# Substitutions in a nanobody against a RelE/ParE family toxin

The target is a type II toxin-antitoxin RelE/ParE family toxin from Actinomycetes, possibly a single domain of it: MELEPEVRDWLEQLPTERFATAAFYIDLLAEQGPLLSEPYTRQLDRKLRELRFHLDRQAVRVTYWIASGRRIVLLTVFVKTRRREDHAIERARRALAR

The starting nanobody is: QVQLVESGGGLVQAGDSLTLSCAASGRTDIIRVMGWFRQHPGKEREFVASIPDIGDITYYADSVKGRFTISRDDVKNMVYLQMNSLKPEDTAVYYCAAKLLWRGVIEAESYNYWGQGTQVTVSS

In silico complex, binder last:
């Protein structure tokens, strides 16, 4: 599993217990790959997916894709709000195109 | 932020033993796996050994099994590589590495933090 800088930097700043919760869900995705389904994941586009979980009351979303050889690449992270969802998805599309 | 500093490299004779040390500092609470990689001249880094923070499970490359032992001291935030029965083919720069996540312990691309490396030279 590979982390884009946005996701790595976000994980690094989390307090210990929030980090442990986030890491649990990310490792669950790494373990199950394409088999991890709703409610934990959602398809956004042909290649683009999102991992979904809560840190306390915050609805966290981590965008990812599954590259060849079953490599999982985490692209962007955001807290779900109605206004900011489109920006995070667009950032993920740009990261994927690289 | 996580910083890794290796020490203990040097020049030894074939058949000798050597212990490498790696000191971790900063956000050590977020480190899930510590490991060692090595880079032979003109080659890519290759996996040597790793030790997760849970499960008392250690992983070794086939080329070092039975000769090398990875261990950790959680109080000091140290990881060690005990290298016994050294061979000239063990000559390389040895790198300490750390991961934020548990899965993928042998792939260098999954490691998030790297030390500067320490040279080990084994002469005939």
């Amino acid at each position: 599993m590979e982390l884009e800088p946005e996701v790595r930097d976000w994980l690094e700043q989390l307090p210990t217990e929030r980090f442990a919760t986030a890491a649990f869900y990310i490792d669950l995705l790494a373990e199950q790959g394409p088999l991890l389904s709703e409610p934990y994941t959602r398809q956004l586009d042909r290649k683009l997916r999102e991992l979904r979980f809560h840190l306390d009351r915050q609805a966290v979303r981590v965008t990812y894709w599954i590259a060849s050889g079953r490599r999982i690449v985490l692209l962007t992270v955001f807290v779900k709000t109605r206004r900011r969802e489109d920006h995070a998805i667009e950032r993920a599309r740009r990261a994927l195109a690289r | 932020q996580v910083q890794l500093v290796e020490s203990g490299g040097g020049l030894v004779q074939a058949g000798d033993s050597l212990t490498l040390s790696c000191a971790a500092s900063g956000r050590t609470d977020i480190i899930r796996v510590m490991g060692w990689f090595r880079q032979h001249p003109g080659k890519e880094r290759e996996f040597v050994a790793s030790i997760p923070d849970i499960g008392d499970i250690t992983y070794y490359a086939d080329s070092v099994k039975g000769r090398f032992t990875i261990s950790r001291d959680d109080v000091k935030n140290m990881v060690y590589l005990q290298m016994n029965s050294l061979k000239p083919e063990d000559t390389a720069v040895y790198y300490c590495a750390a991961k934020l996540l548990w899965r993928g312990v042998i792939e260098a691309e999954s490691y998030n933090y790297w030390g500067q490396g320490t040279q080990v030279t084994v002469s005939s």

The site runs from the target's N-terminal Met1 and Leu3 across helices bearing Leu11, Phe19, Ala23 and Ile26, a hydrophobic patch bordered by Glu12, Asp27 and Glu31. The binder meets it with CDR1 and CDR3. Numbering is sequential along each chain, without an antibody scheme. All structures and binding outcomes here are computed, and none is measured.

## 1. Glu109Lys/Ser110Trp

In the binder's CDR3, Glu109 and Ser110 only graze target Glu2 and Met1, respectively. Computed binding goes down, and no reliable pose emerges. Such light contacts explain little, though the bulky indole may be hard to accommodate.

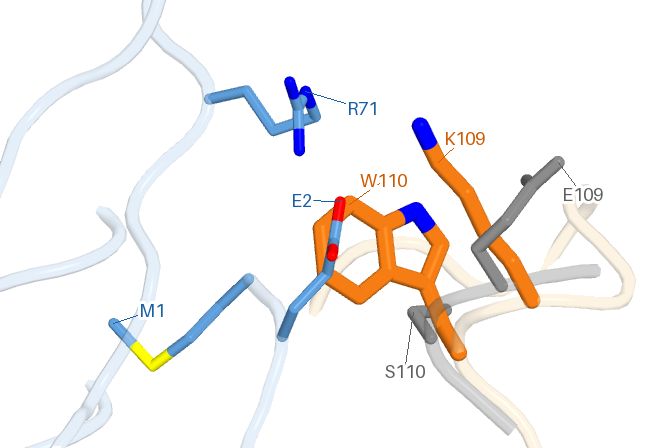
Glu109Lys/Ser110Trp near target Met1, Glu2 and Arg71, with old side chains gray, new ones orange and target residues blue. Here and below, any dashes link polar atoms that lie close in one sampled model; the text counts only contacts that most of the models share.

## 2. Ile30Phe/Arg32Tyr

CDR1's Ile30 rests against target Glu12 and Phe19, while Arg32 brushes Phe19, Ala20 and Ala23. The calculation strongly disfavors the pair. The placement becomes uncertain, perhaps because two new rings crowd target Phe19.

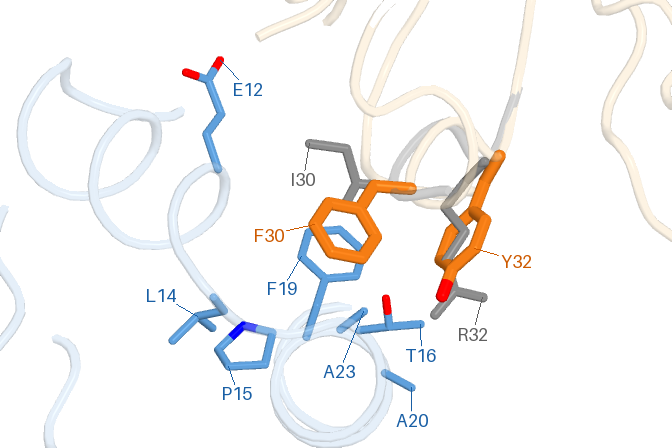
Ile30Phe/Arg32Tyr beside target Glu12, Phe19, Ala20 and Ala23.

## 3. Leu100Pro/Leu101Tyr

These CDR3 leucines cover the hydrophobic patch: Leu100 meets target Leu11 and Phe19, and Leu101 meets Met1, Leu3, Ala23, Ile26 and Asp27. The result is a poorer predicted binder with no dependable pose. Proline may distort the loop, or tyrosine may bury an unpaired hydroxyl.

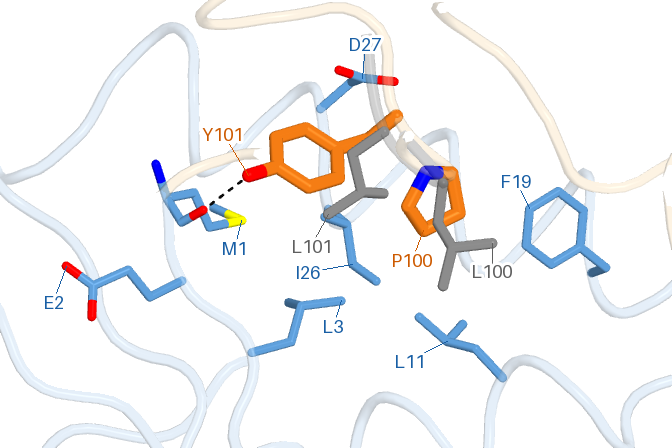
Leu100Pro/Leu101Tyr among target Met1, Leu3, Leu11, Phe19 and Ile26.

## 4. Arg27Lys/Asp29Asn

In CDR1, Arg27 hydrogen-bonds to the target backbone at Glu12 and Leu14, and Asp29 touches and hydrogen-bonds to target Thr16. Computed binding falls sharply, leaving the pose unresolved. Lysine may fail to bridge the carbonyls as a guanidinium can, and asparagine is a weaker acceptor than aspartate.

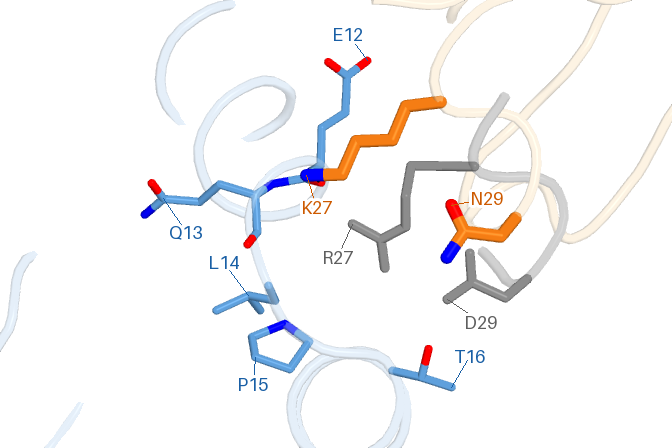
Arg27Lys/Asp29Asn beside target Glu12, Leu14 and Thr16.

## 5. Leu101Phe/Arg103His/Glu107Arg

Within CDR3, Leu101 sits on the hydrophobic patch and Glu107 has no lasting contact. Arg103 lies against target Ala30, forms a salt bridge with Glu31 and bonds through its backbone to Asp27. The combination is predicted to be beneficial and becomes the best design so far.

Phe101 trades target Asp27 for Leu11, which binder Leu100 relinquishes. His103 loses the salt bridge but hydrogen-bonds to the backbone of target Ala30, and Arg107 lies against target Arg71 despite their like charges. Better hydrophobic filling is a plausible cause, but no substitution is isolated.

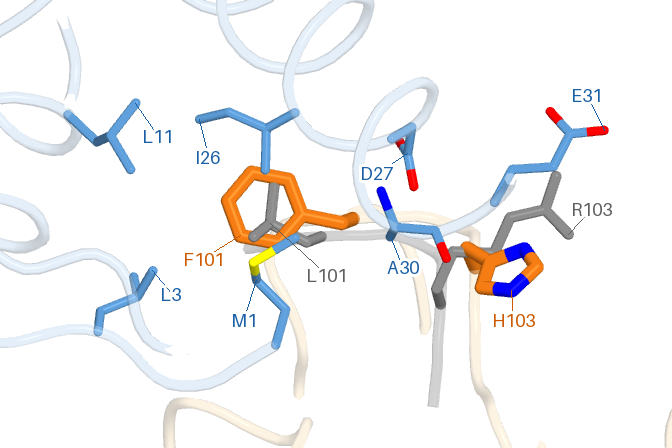
Leu101Phe and Arg103His with target Leu3, Leu11, Ile26, Asp27, Ala30 and Glu31.

## 6. Trp102Phe/His103Ile

Both CDR3 residues bond to target Asp27 through their backbones. Trp102 also leans on Asp27, while His103 touches target Ala30 and Glu31. The change is predicted to be neutral, so design 5 stays. The bond to Ala30 disappears, but those to Asp27 survive, suggesting that the main chain matters most here.

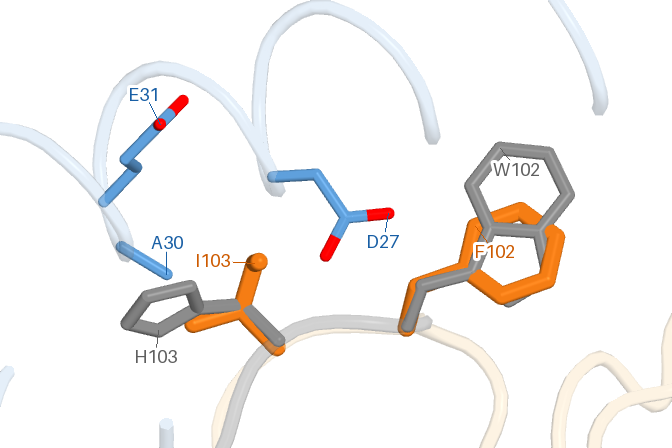
Trp102Phe/His103Ile along target Asp27, Ala30 and Glu31.

## 7. Leu100Phe/Asn112Gln

CDR3's Leu100 now touches only target Phe19, and Asn112 skims target Leu3. Computed binding goes up, and both substitutions are carried forward.

Phe100 spreads across target Leu3, Arg8, Leu11, Glu12 and Phe19. Gln112 settles against Leu3 and forms a backbone hydrogen bond with Arg8, while binder Ser110 gains a bond to the backbone of target Met1. Together, the larger side chains probably fill space that was loosely occupied.

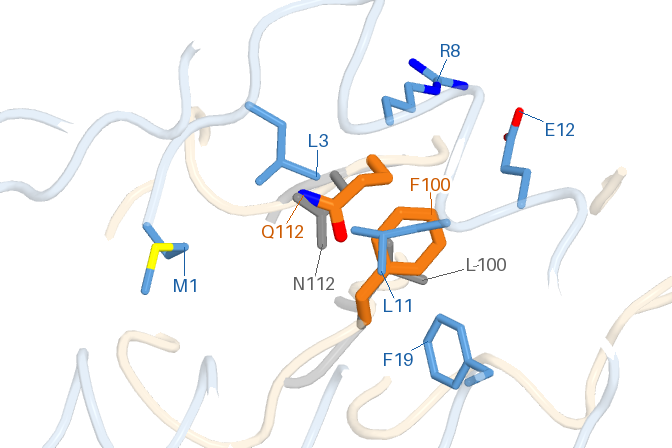
Leu100Phe/Asn112Gln among target Leu3, Arg8, Leu11, Glu12 and Phe19.

## 8. Asp53Ser/Trp102Phe

Asp53 in CDR2 has no persistent target contact, and Trp102 in CDR3 rests on target Asp27. This is a better predicted binder and becomes the best design so far. Ser53 stays clear of the target and Phe102 keeps the same interactions, so the contacts do not explain the gain.

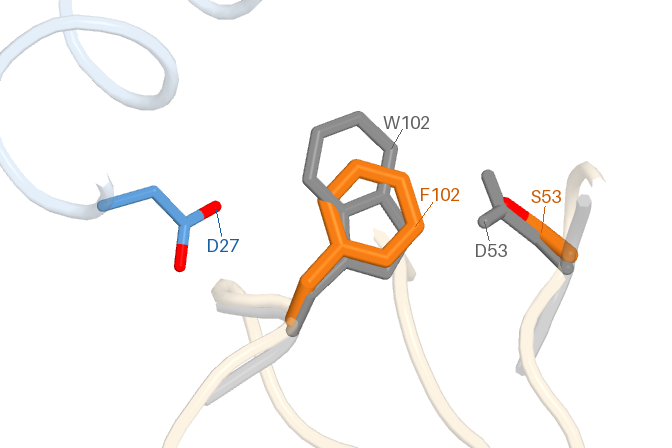
Asp53Ser/Trp102Phe, with target Asp27 drawn.

## 9. Arg27Asn/Ile30Val/Phe101Trp

Binder Arg27 holds the target backbone, Ile30 touches target Glu12 and Phe19, and Phe101 occupies the hydrophobic patch. The set is predicted to be highly deleterious, and no credible pose remains. The shorter CDR1 side chains may fall short of their partners, or tryptophan may overfill the patch.

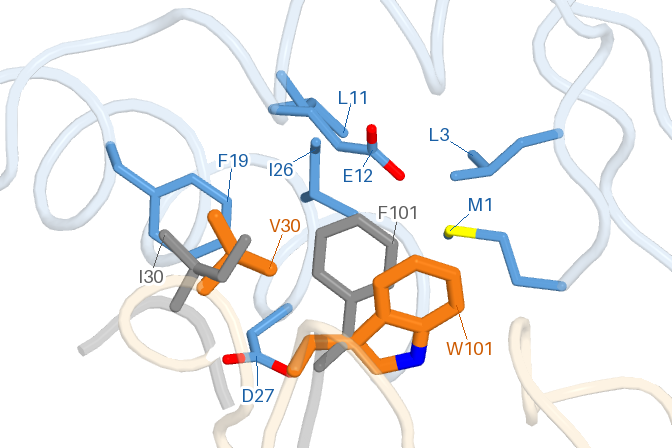
Ile30Val and Phe101Trp near target Leu3, Leu11, Glu12, Phe19 and Ile26.

## 10. Asp56Gly/Ile106Glu

Neither Asp56 in CDR2 nor Ile106 in CDR3 steadily touches the target. Computed binding is essentially unchanged, and design 8 remains the parent. The replacements also stay off the interface, although binder Ser110 loses its bond to target Met1.

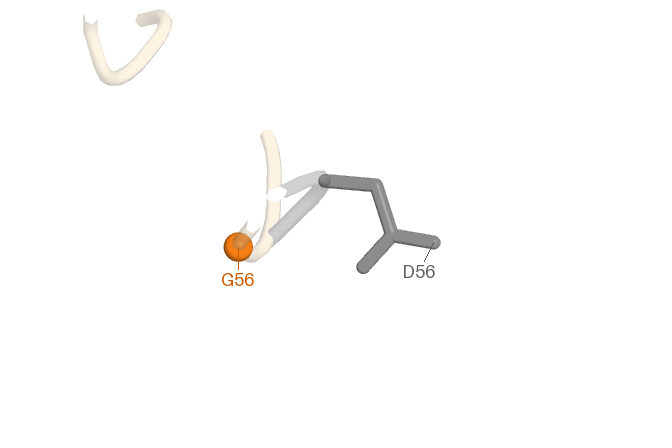
Asp56Gly, with no target residue near enough to draw.

## 11. Ala108Pro/Ser110Gly

In CDR3, Ala108 has no stable contact, while Ser110 bonds to the backbone of target Met1. The calculation shows no real preference, and the pair is not kept. That bond goes, as does a contact between binder Gln1 and target Glu12, so both appear dispensable.

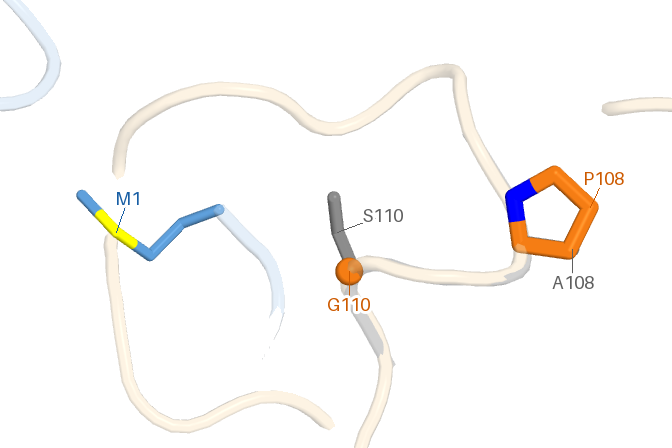
Ala108Pro/Ser110Gly near target Met1.

## 12. Ile54Val/Asp56Gly

Both CDR2 residues lack sustained contact with the target. Predicted binding holds level, leaving design 8 in place. The smaller replacements make no steady contacts either, which likely explains the indifference.

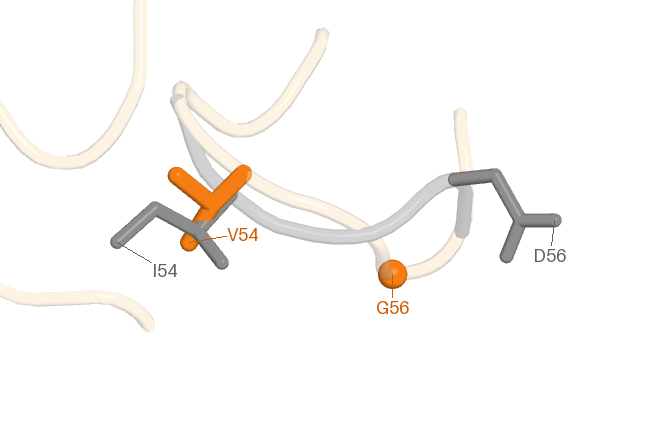
Ile54Val/Asp56Gly, with no target residue within drawing range.

## 13. Val105Thr/Ser110Gly

CDR3's Val105 is off the interface, and Ser110 supplies the bond to target Met1. The pair is predicted to be neutral and is set aside. Thr105 finds no partner and Gly110 only grazes Met1, again suggesting that the serine hydroxyl adds little.

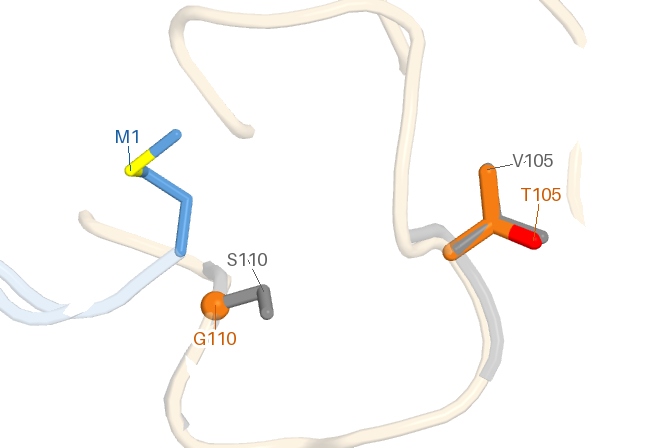
Val105Thr/Ser110Gly near target Met1.

## 14. Phe100Lys/Phe101Met/Tyr113Glu

The two CDR3 phenylalanines cover the hydrophobic patch, and Tyr113 hydrogen-bonds to target Glu12. Computed binding drops steeply.

The binder adopts a different pose: Lys100 and Glu113 have no steady contacts, and Met101 shifts to target Asp27, Ala30 and Glu31. Lysine probably suits the nonpolar surface poorly, and Glu113 could be repelled by target Glu12.

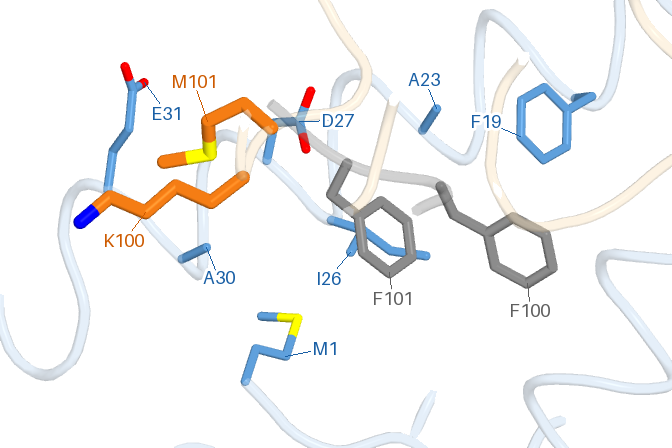
Phe100Lys and Phe101Met with target Phe19, Ile26, Asp27, Ala30 and Glu31.

## 15. Ile106Glu/Ser110Gly

Binder Ile106 has no regular partner, whereas Ser110 bonds to target Met1. Computed binding hardly moves, so design 8 is retained. Glu106 stays unengaged, and both the Met1 bond and a bond from binder His103 to target Asp27 are lost, apparently at little cost.

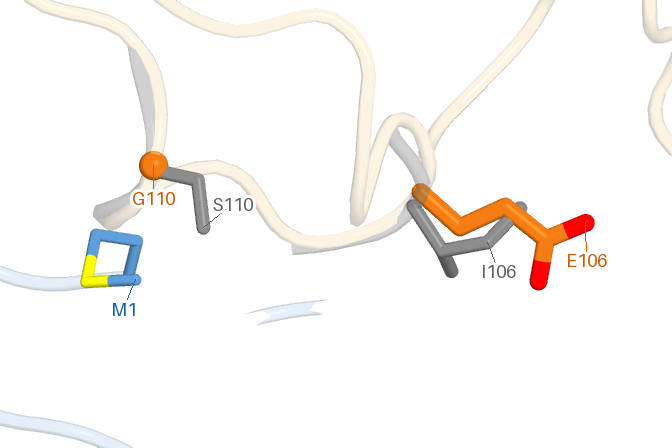
Ile106Glu/Ser110Gly near target Met1.

## 16. Arg27Lys/Phe100Val/Gln112Ser

Binder Arg27 bonds to the backbone of target Glu12 and Leu14, Phe100 spans the surface from target Leu3 to Phe19, and Gln112 meets Leu3 and Arg8. This is a much poorer predicted binder, with no trustworthy pose. The smaller CDR3 residues may leave gaps, and lysine may weaken the CDR1 attachment.

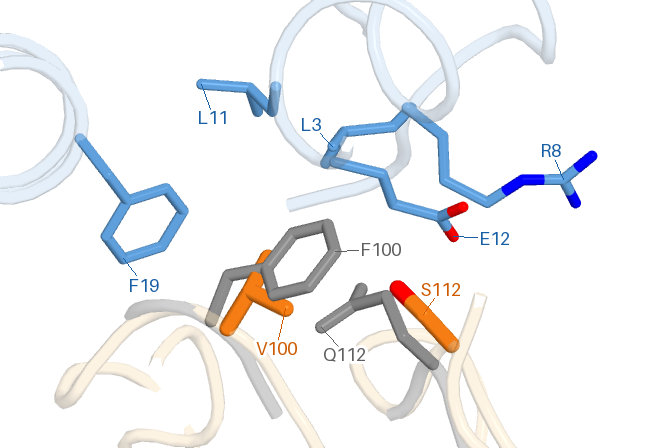
Phe100Val and Gln112Ser among target Leu3, Arg8, Leu11, Glu12 and Phe19.

## 17. Ile30Asn/Phe100Tyr/Phe102Leu

Binder Ile30 and Phe100 both touch target Glu12 and Phe19, with Phe100 also reaching Leu3, Arg8 and Leu11. Phe102 lies against target Asp27. The calculation heavily disfavors the combination.

Tyr100 hydrogen-bonds to target Glu12 but leaves Leu3, Arg8 and Leu11. Asn30 retains only Phe19, and Leu102 only its backbone bond to Asp27. Binder Gln1, Asp29 and Ser110 also lose contacts. The new hydrogen bond seems unable to offset so much lost packing.

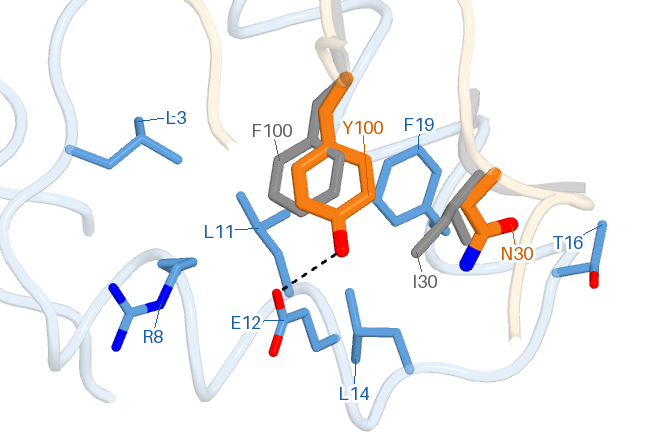
Ile30Asn and Phe100Tyr with target Leu3, Arg8, Leu11, Glu12 and Phe19.

## What the target wants

Design 8 is the best overall, a far better predicted binder than the start, with a confidently modelled interface. It carries Asp53Ser/Leu100Phe/Leu101Phe/Trp102Phe/Arg103His/Glu107Arg/Asn112Gln.

Its sequence is: QVQLVESGGGLVQAGDSLTLSCAASGRTDIIRVMGWFRQHPGKEREFVASIPSIGDITYYADSVKGRFTISRDDVKNMVYLQMNSLKPEDTAVYYCAAKFFFHGVIRAESYQYWGQGTQVTVSS

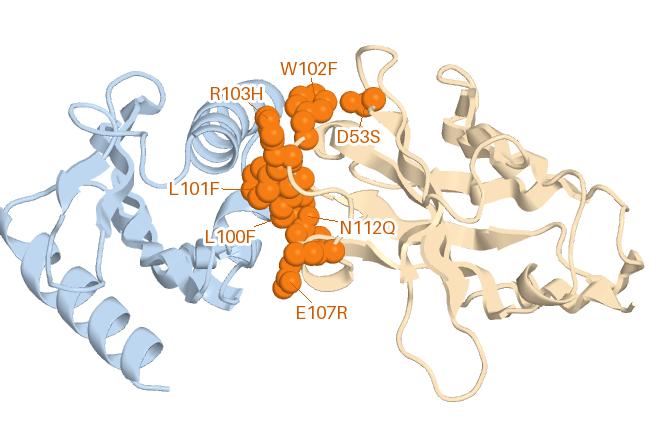
The final complex, with the target pale blue, the binder pale orange and the side chains that differ from the start as orange spheres.

The predictions favor phenylalanines at binder positions 100 and 101 over the target's hydrophobic patch, with Gln112 alongside at target Leu3 and Arg8. Binder positions 102 and 103 hold target Asp27 through their backbones and allow some side-chain variety.

They also favor keeping the polar rim: binder Arg27 for the target backbone, Asp29 for target Thr16 and Tyr113 for target Glu12, with the aliphatic Ile30 against target Phe19. Binder positions 54, 56, 105, 106 and 108 tolerate the changes tried, and 110 accepts glycine.

Designs with proline, valine, lysine or tyrosine at binder position 100, tyrosine, tryptophan or methionine at 101, or any of the CDR1 substitutions tried all have lower computed binding. These changes always come in combinations, so individual blame is uncertain, but the predictions favor avoiding them.